# Minibinder substitutions against a YkgJ family protein

The target is a YkgJ family cysteine cluster protein from a Candidatus Woesearchaeota archaeon.

Target sequence: MTEKFTKEESLNQYLECEKLLGILFEKSKFCYTECVSKLISRYPTTQPGNVGCCHNNFYISTDKGTSFLDKERERIYGHLKRNNEIINEMKKICDYHSEKGCLTTTHKSPKCVSFICSSYENYLFKKYGIIYSSNEIKKTLLEILSGKISLEEIKTFQDELINDISLIEKITTIK

Starting binder: MSREEEVEEIARREFKDPRARRLFIRFAEFALNMDMSEEELEAFLRYVERRYAHDMSPEQFELLRRLVRRLRRR

All structures here are modeled, and every binding effect is a prediction rather than a measurement.

## 1. Binder positions 4, 22 and 30

With tyrosine in place of Glu4, leucine in place of Arg22 and tyrosine in place of Phe30, predicted affinity decreases sharply. In the parent, initially the starting binder, Glu4 (helix 1) and Arg22 (helix 2) only graze the target, while Phe30 (helix 2) rests against target Glu121, Phe125 and Ile131. The mutant has no reliable pose, so the cause is unresolved.

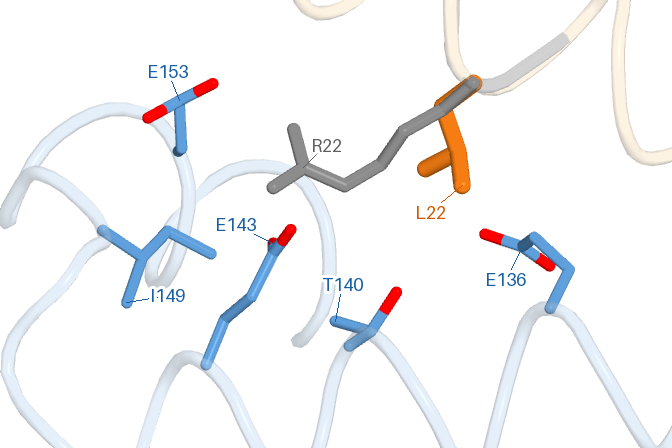
Leucine in place of Arg22, overlaid on the parent's pose near target Glu136 and Thr140, with the old side chain gray, the new orange and target residues blue. Here and below, any dashes link polar atoms that lie close in one sampled model; the text counts only contacts that most of the models share.

## 2. Binder positions 30 and 44

Leucine in place of Phe30 and methionine in place of Phe44 give a large predicted loss. Phe44, on helix 3, joins Phe30 in covering target Phe125 and Ile131. No dependable pose remains, suggesting that this hydrophobic patch prefers flat rings to aliphatic chains.

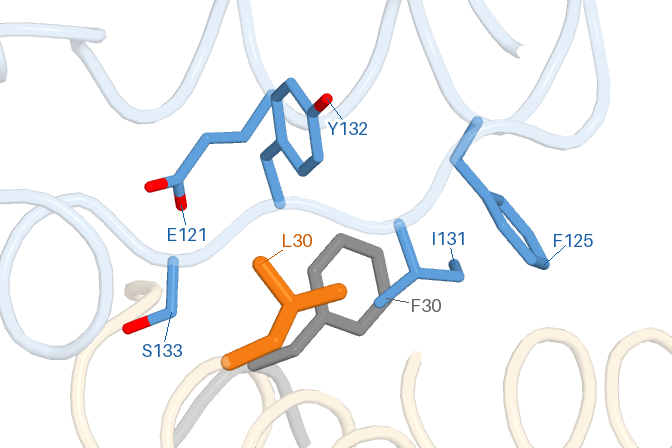
Leucine in place of Phe30, near target Phe125 and Ile131.

## 3. Binder positions 19, 22 and 30

This mutant has threonine in place of Arg19, isoleucine in place of Arg22 and tyrosine in place of Phe30. It ranks far lower and cannot be confidently positioned. Threonine cannot reproduce the salt bridge from Arg19 (helix 2) to target Glu160, but changes at 22 and 30 also recur from mutant 1.

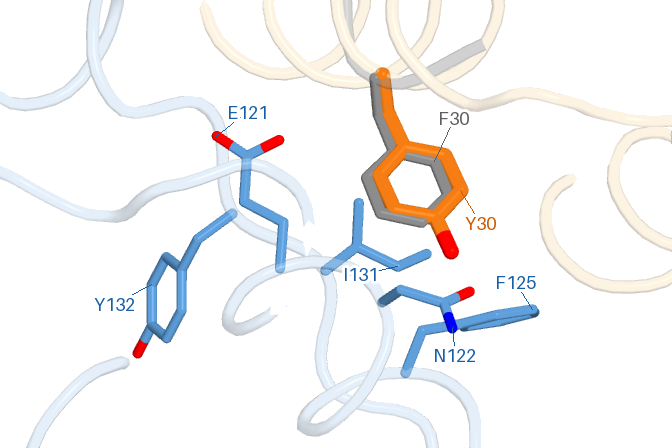
Tyrosine in place of Phe30, overlaid on the parent's pose near target Phe125 and Ile131.

## 4. Binder positions 4, 19 and 47

Threonine in place of Glu4, tyrosine in place of Arg19 and methionine in place of Tyr47 leave predicted affinity about unchanged. Thr4 stays peripheral, and Tyr19 trades the salt bridge to target Glu160 for a hydrogen bond. On helix 3, Met47 keeps target Phe125 but loses Ile131 and the hydrogen bond to the Gly129 backbone. Both original polar interactions seem dispensable here.

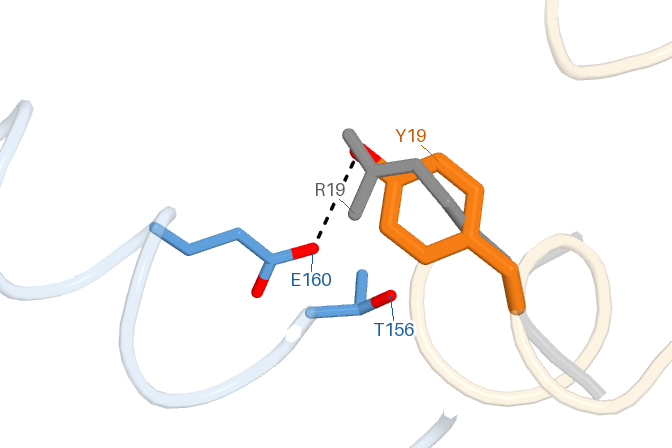
Tyrosine in place of Arg19, near target Thr156 and Glu160.

## 5. Binder positions 18 and 29

Valine in place of Pro18 and tyrosine in place of Glu29, both on helix 2, make a better predicted binder. Val18 extends proline's contact with target Glu153 to Glu152 and Thr156. Tyr29 gives up hydrogen bonds to target Ser133 and Asn135 and lies against Asn135 and Glu136, plausibly helping by removing a negative charge near that glutamate. Binder Arg22 also gains a hydrogen bond to target Thr140. This mutant becomes the parent.

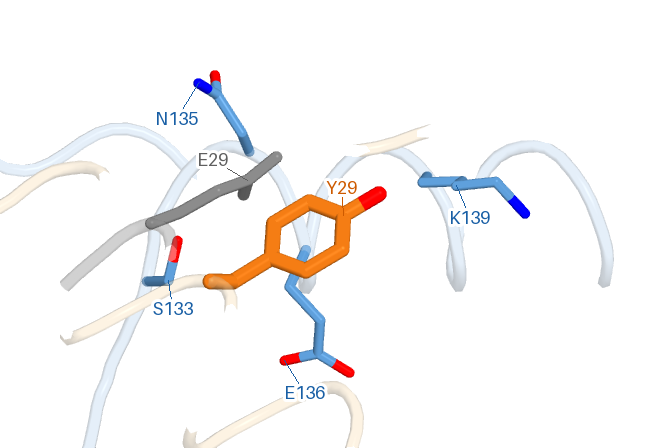
Tyrosine in place of Glu29, near target Asn135 and Glu136.

## 6. Binder positions 15, 18 and 34

With valine in place of Phe15, proline in place of Val18 and glutamine in place of Met34, the mutant ranks level with the parent, which stays. Loop position 15 makes no lasting target contact. Gln34, also in a loop, still touches target Asn122 and adds a hydrogen bond to the Ser118 backbone. Pro18 loses valine's extra contacts, hinting that Tyr29 mattered more in mutant 5, although compensation is possible.

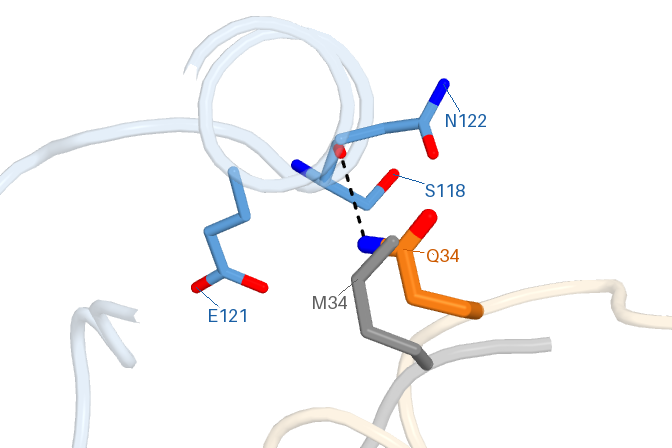
Glutamine in place of Met34, near target Ser118 and Asn122.

## 7. Binder positions 8, 16 and 70

Aspartate in place of Glu8, serine in place of Lys16 and alanine in place of Arg70 bring a predicted gain. On helix 1, the shorter Asp8 keeps the salt bridge to target Lys139 without packing against it, and Glu4 gains a hydrogen bond to target Asn135. Positions 16 (loop) and 70 (helix 4) lack steady target contacts, so the interface explains little of the gain. All three substitutions pass into the new parent.

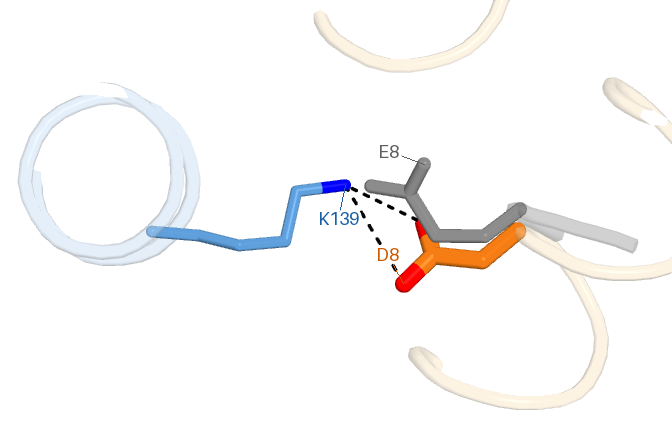
Aspartate in place of Glu8, near target Lys139.

## 8. Binder positions 8 and 30

Predicted affinity decreases steeply with tyrosine in place of Asp8 and glutamine in place of Phe30. The mutant finds no convincing pose. It removes the charge facing target Lys139 and puts a polar amide where a ring covered Phe125 and Ile131; either could be costly.

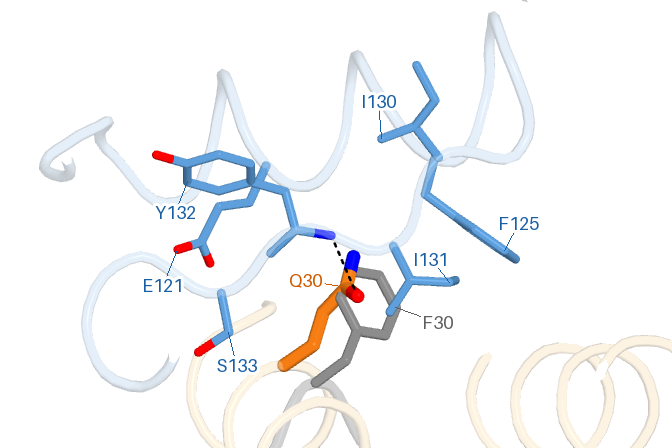
Glutamine in place of Phe30, near target Phe125 and Ile131.

## 9. Binder positions 22, 30 and 47

Proline in place of Arg22, isoleucine in place of Phe30 and valine in place of Tyr47 make a much poorer predicted binder, with no trustworthy pose. In this parent, Arg22 forms salt bridges to target Glu136 and Glu153. Proline cannot, and it may distort helix 2, while the other substitutions strip rings from the hydrophobic patch.

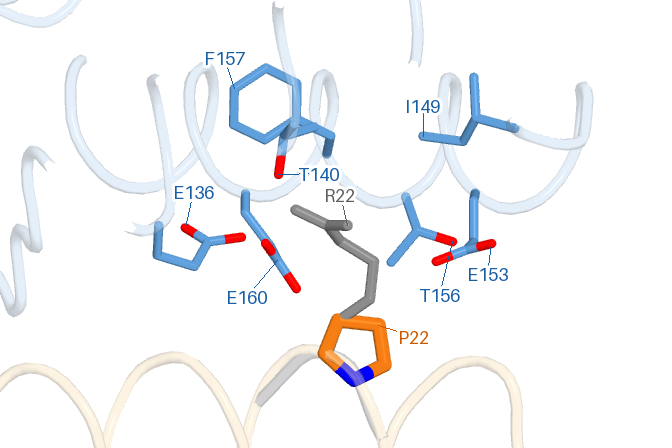
Proline in place of Arg22, overlaid on the parent's pose near target Glu136, Thr140 and Glu153.

## 10. Binder positions 29, 34 and 47

Histidine in place of Tyr29, phenylalanine in place of Met34 and glutamate in place of Tyr47 rank far lower. His29 keeps target Glu136 but loses Asn135, and Phe34 still touches target Asn122. Glu47 loses all steady target contact, probably because a carboxylate suits Phe125 and Ile131 poorly.

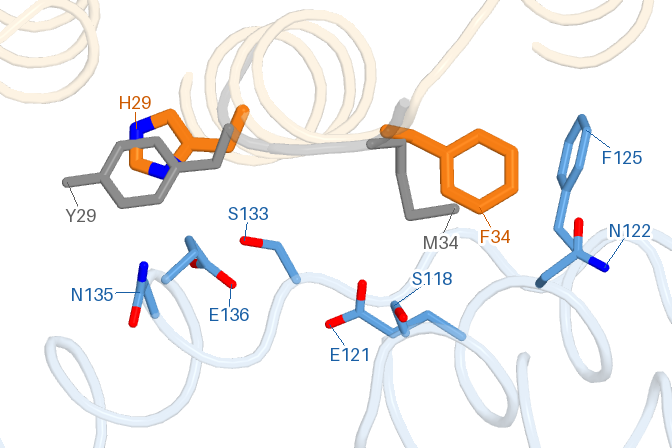
Histidine in place of Tyr29 and phenylalanine in place of Met34, near target Asn122, Asn135 and Glu136.

## 11. Binder positions 29, 44 and 48

Tryptophan in place of Tyr29, histidine in place of Phe44 and leucine in place of Val48 produce a large predicted loss. Trp29 adds contact with target Lys139, and Leu48 (helix 3) still touches target Ile131. The smaller, more polar His44 loses Ile131, making it a plausible culprit.

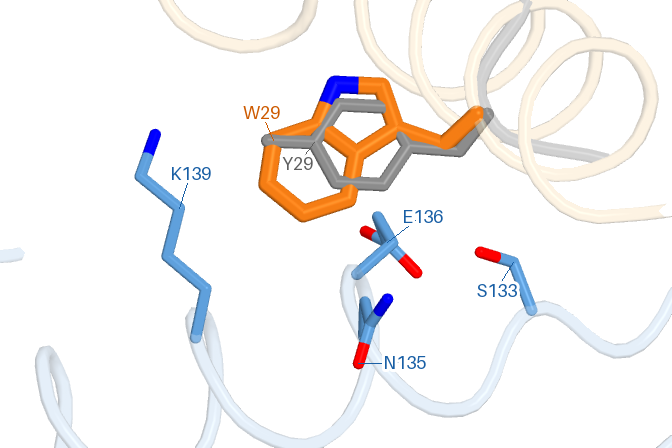
Tryptophan in place of Tyr29, near target Asn135, Glu136 and Lys139.

## 12. Binder positions 19, 26 and 29

With tyrosine in place of Arg19, glutamine in place of Arg26 and leucine in place of Tyr29, predicted affinity decreases greatly and the pose becomes uncertain. In the parent, Arg26 (helix 2) lies against target Ile131 and pairs with Glu160 and Asp164. Neutral glutamine cannot form those salt bridges, which may matter more than Tyr19, tolerated in mutant 4.

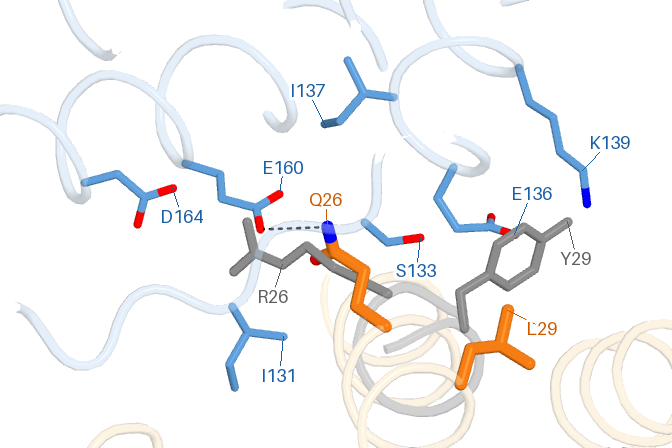
Glutamine in place of Arg26 and leucine in place of Tyr29, near target Glu136, Glu160 and Asp164.

## 13. Binder positions 23, 33 and 51

Phenylalanine in place of Leu23, glutamate in place of Asn33 and lysine in place of Arg51 leave the ranking essentially unchanged. On helix 2, Phe23 newly reaches target Glu160, and Glu33 hydrogen-bonds to target Ser133 and Asn135. Repulsion between Glu33 and target Glu121 may offset these additions. Lys51 (helix 3) remains marginal.

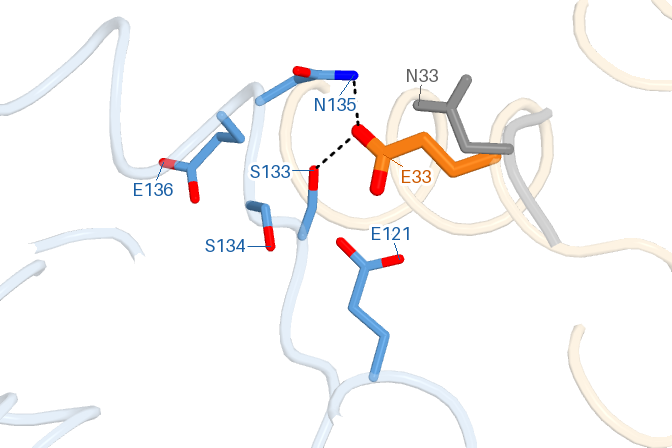
Glutamate in place of Asn33, near target Glu121, Ser133 and Asn135.

## 14. Binder positions 12 and 47

Predicted affinity holds steady with tyrosine in place of Arg12 and phenylalanine in place of Tyr47. Tyr12 (helix 1) makes a new hydrogen bond to target Glu153. Phe47 keeps target Phe125 but loses Ile131 and Gly129. As in mutant 4, the hydroxyl at 47 appears optional.

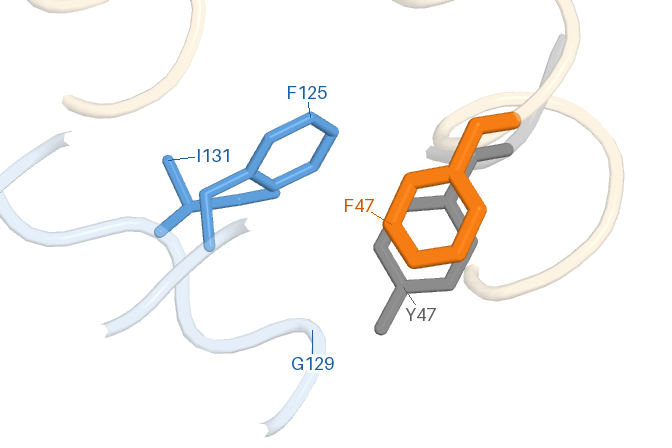
Phenylalanine in place of Tyr47, near target Phe125, Gly129 and Ile131.

## 15. Binder positions 14, 29 and 47

Alanine in place of Glu14, aspartate in place of Tyr29 and phenylalanine in place of Tyr47 make a far poorer predicted binder. Position 14 (helix 1) has no steady target contact, and Phe47 was just tolerated, so suspicion falls on Asp29. It hydrogen-bonds to target Asn135 but sacrifices the ring's packing and returns negative charge near Glu136.

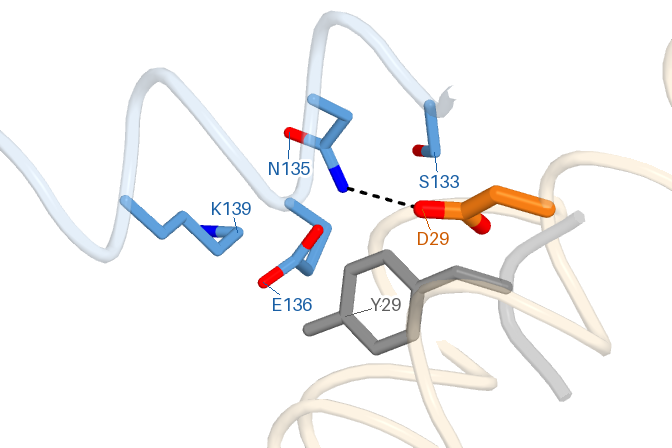
Aspartate in place of Tyr29, near target Asn135 and Glu136.

## 16. Binder positions 33, 34 and 52

Glutamine in place of Asn33, threonine in place of Met34 and leucine in place of Tyr52 yield a predicted loss. Gln33 gains hydrogen bonds to target Glu121, Ser133 and the Tyr132 backbone. However, the short Thr34 loses target Asn122, and Leu52 (helix 3) loses a faint contact with Ile131. Lost packing may outweigh the new bonds.

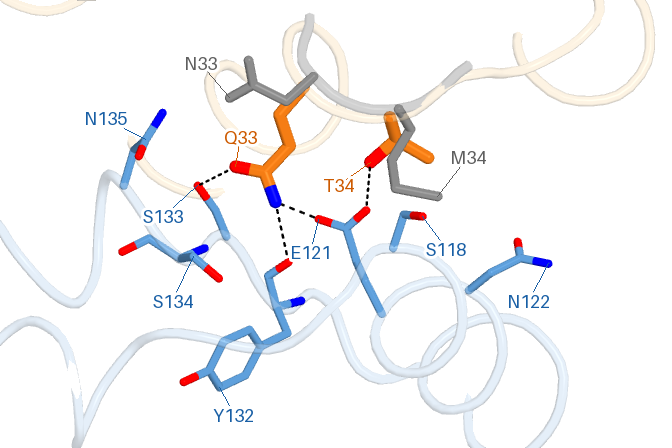
Glutamine in place of Asn33 and threonine in place of Met34, near target Glu121, Asn122 and Ser133.

## 17. Binder positions 29 and 30

The mutant with leucine in place of Tyr29 and tyrosine in place of Phe30 ranks lower. Leu29 retains target Glu136 but loses Asn135. Tyr30 still covers target Phe125 and Ile131 and adds Glu121, so tyrosine can fit here and need not alone explain the lost poses of mutants 1 and 3.

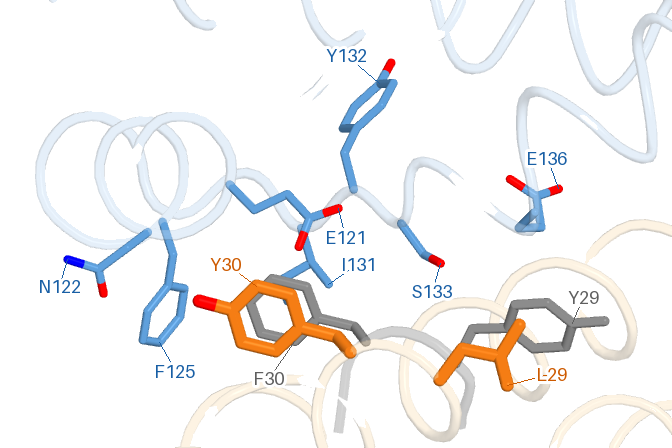
Leucine in place of Tyr29 and tyrosine in place of Phe30, near target Phe125, Ile131 and Glu136.

## 18. Binder positions 22, 26 and 47

Histidine in place of Arg22, asparagine in place of Arg26 and isoleucine in place of Tyr47 cause a large predicted loss. No credible pose emerges. Shorter, largely neutral residues probably cannot replace the arginines' salt bridges to target Glu136, Glu153, Glu160 and Asp164, though Ile47 may also contribute.

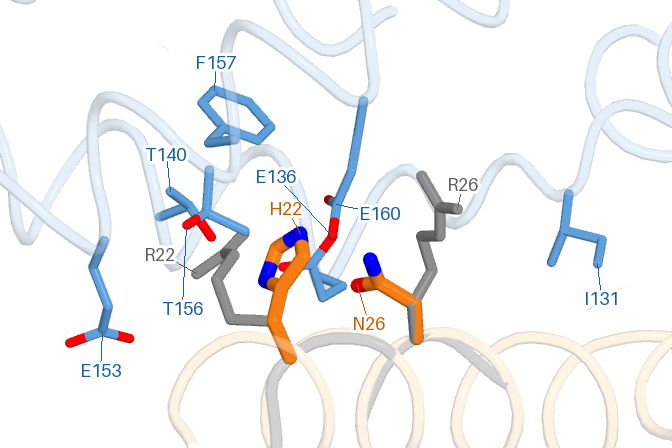
Histidine in place of Arg22 and asparagine in place of Arg26, overlaid on the parent's pose near target Glu136, Glu153 and Glu160.

## What the predictions favor

Mutant 7 is the best design overall, with a confidently modeled interface and far higher predicted affinity than the start. It carries Asp8, Ser16, Val18, Tyr29 and Ala70.

Final binder: MSREEEVDEIARREFSDVRARRLFIRFAYFALNMDMSEEELEAFLRYVERRYAHDMSPEQFELLRRLVRALRRR

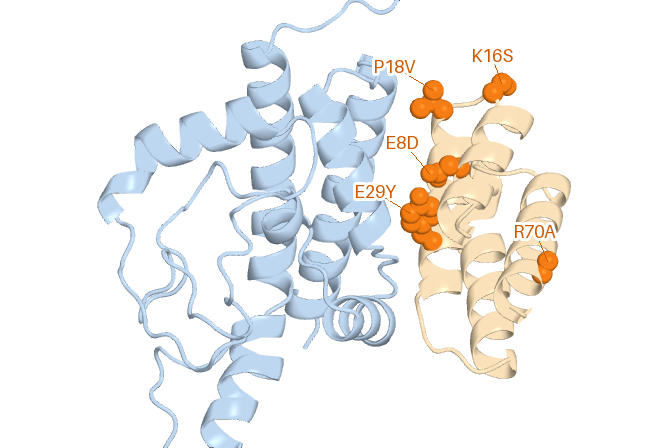
The final complex, with the target pale blue, the binder pale orange and side chains that differ from the start as orange spheres.

Because substitutions always come in groups, each preference is an inference. For the target's hydrophobic patch at Phe125 and Ile131, the predictions favor phenylalanines at binder positions 30 and 44, supported by tyrosine, phenylalanine or methionine at 47. For the target's acidic Glu136, Glu153, Glu160 and Asp164, they favor long, positive arginines at binder positions 22 and 26. They also favor tyrosine at 29 against target Asn135 and Glu136, and an acid at 8 facing target Lys139.

The predictions disfavor replacing either phenylalanine or either arginine, putting an acid at 29 or 47, and trading packing for extra hydrogen bonds at the interface's edge.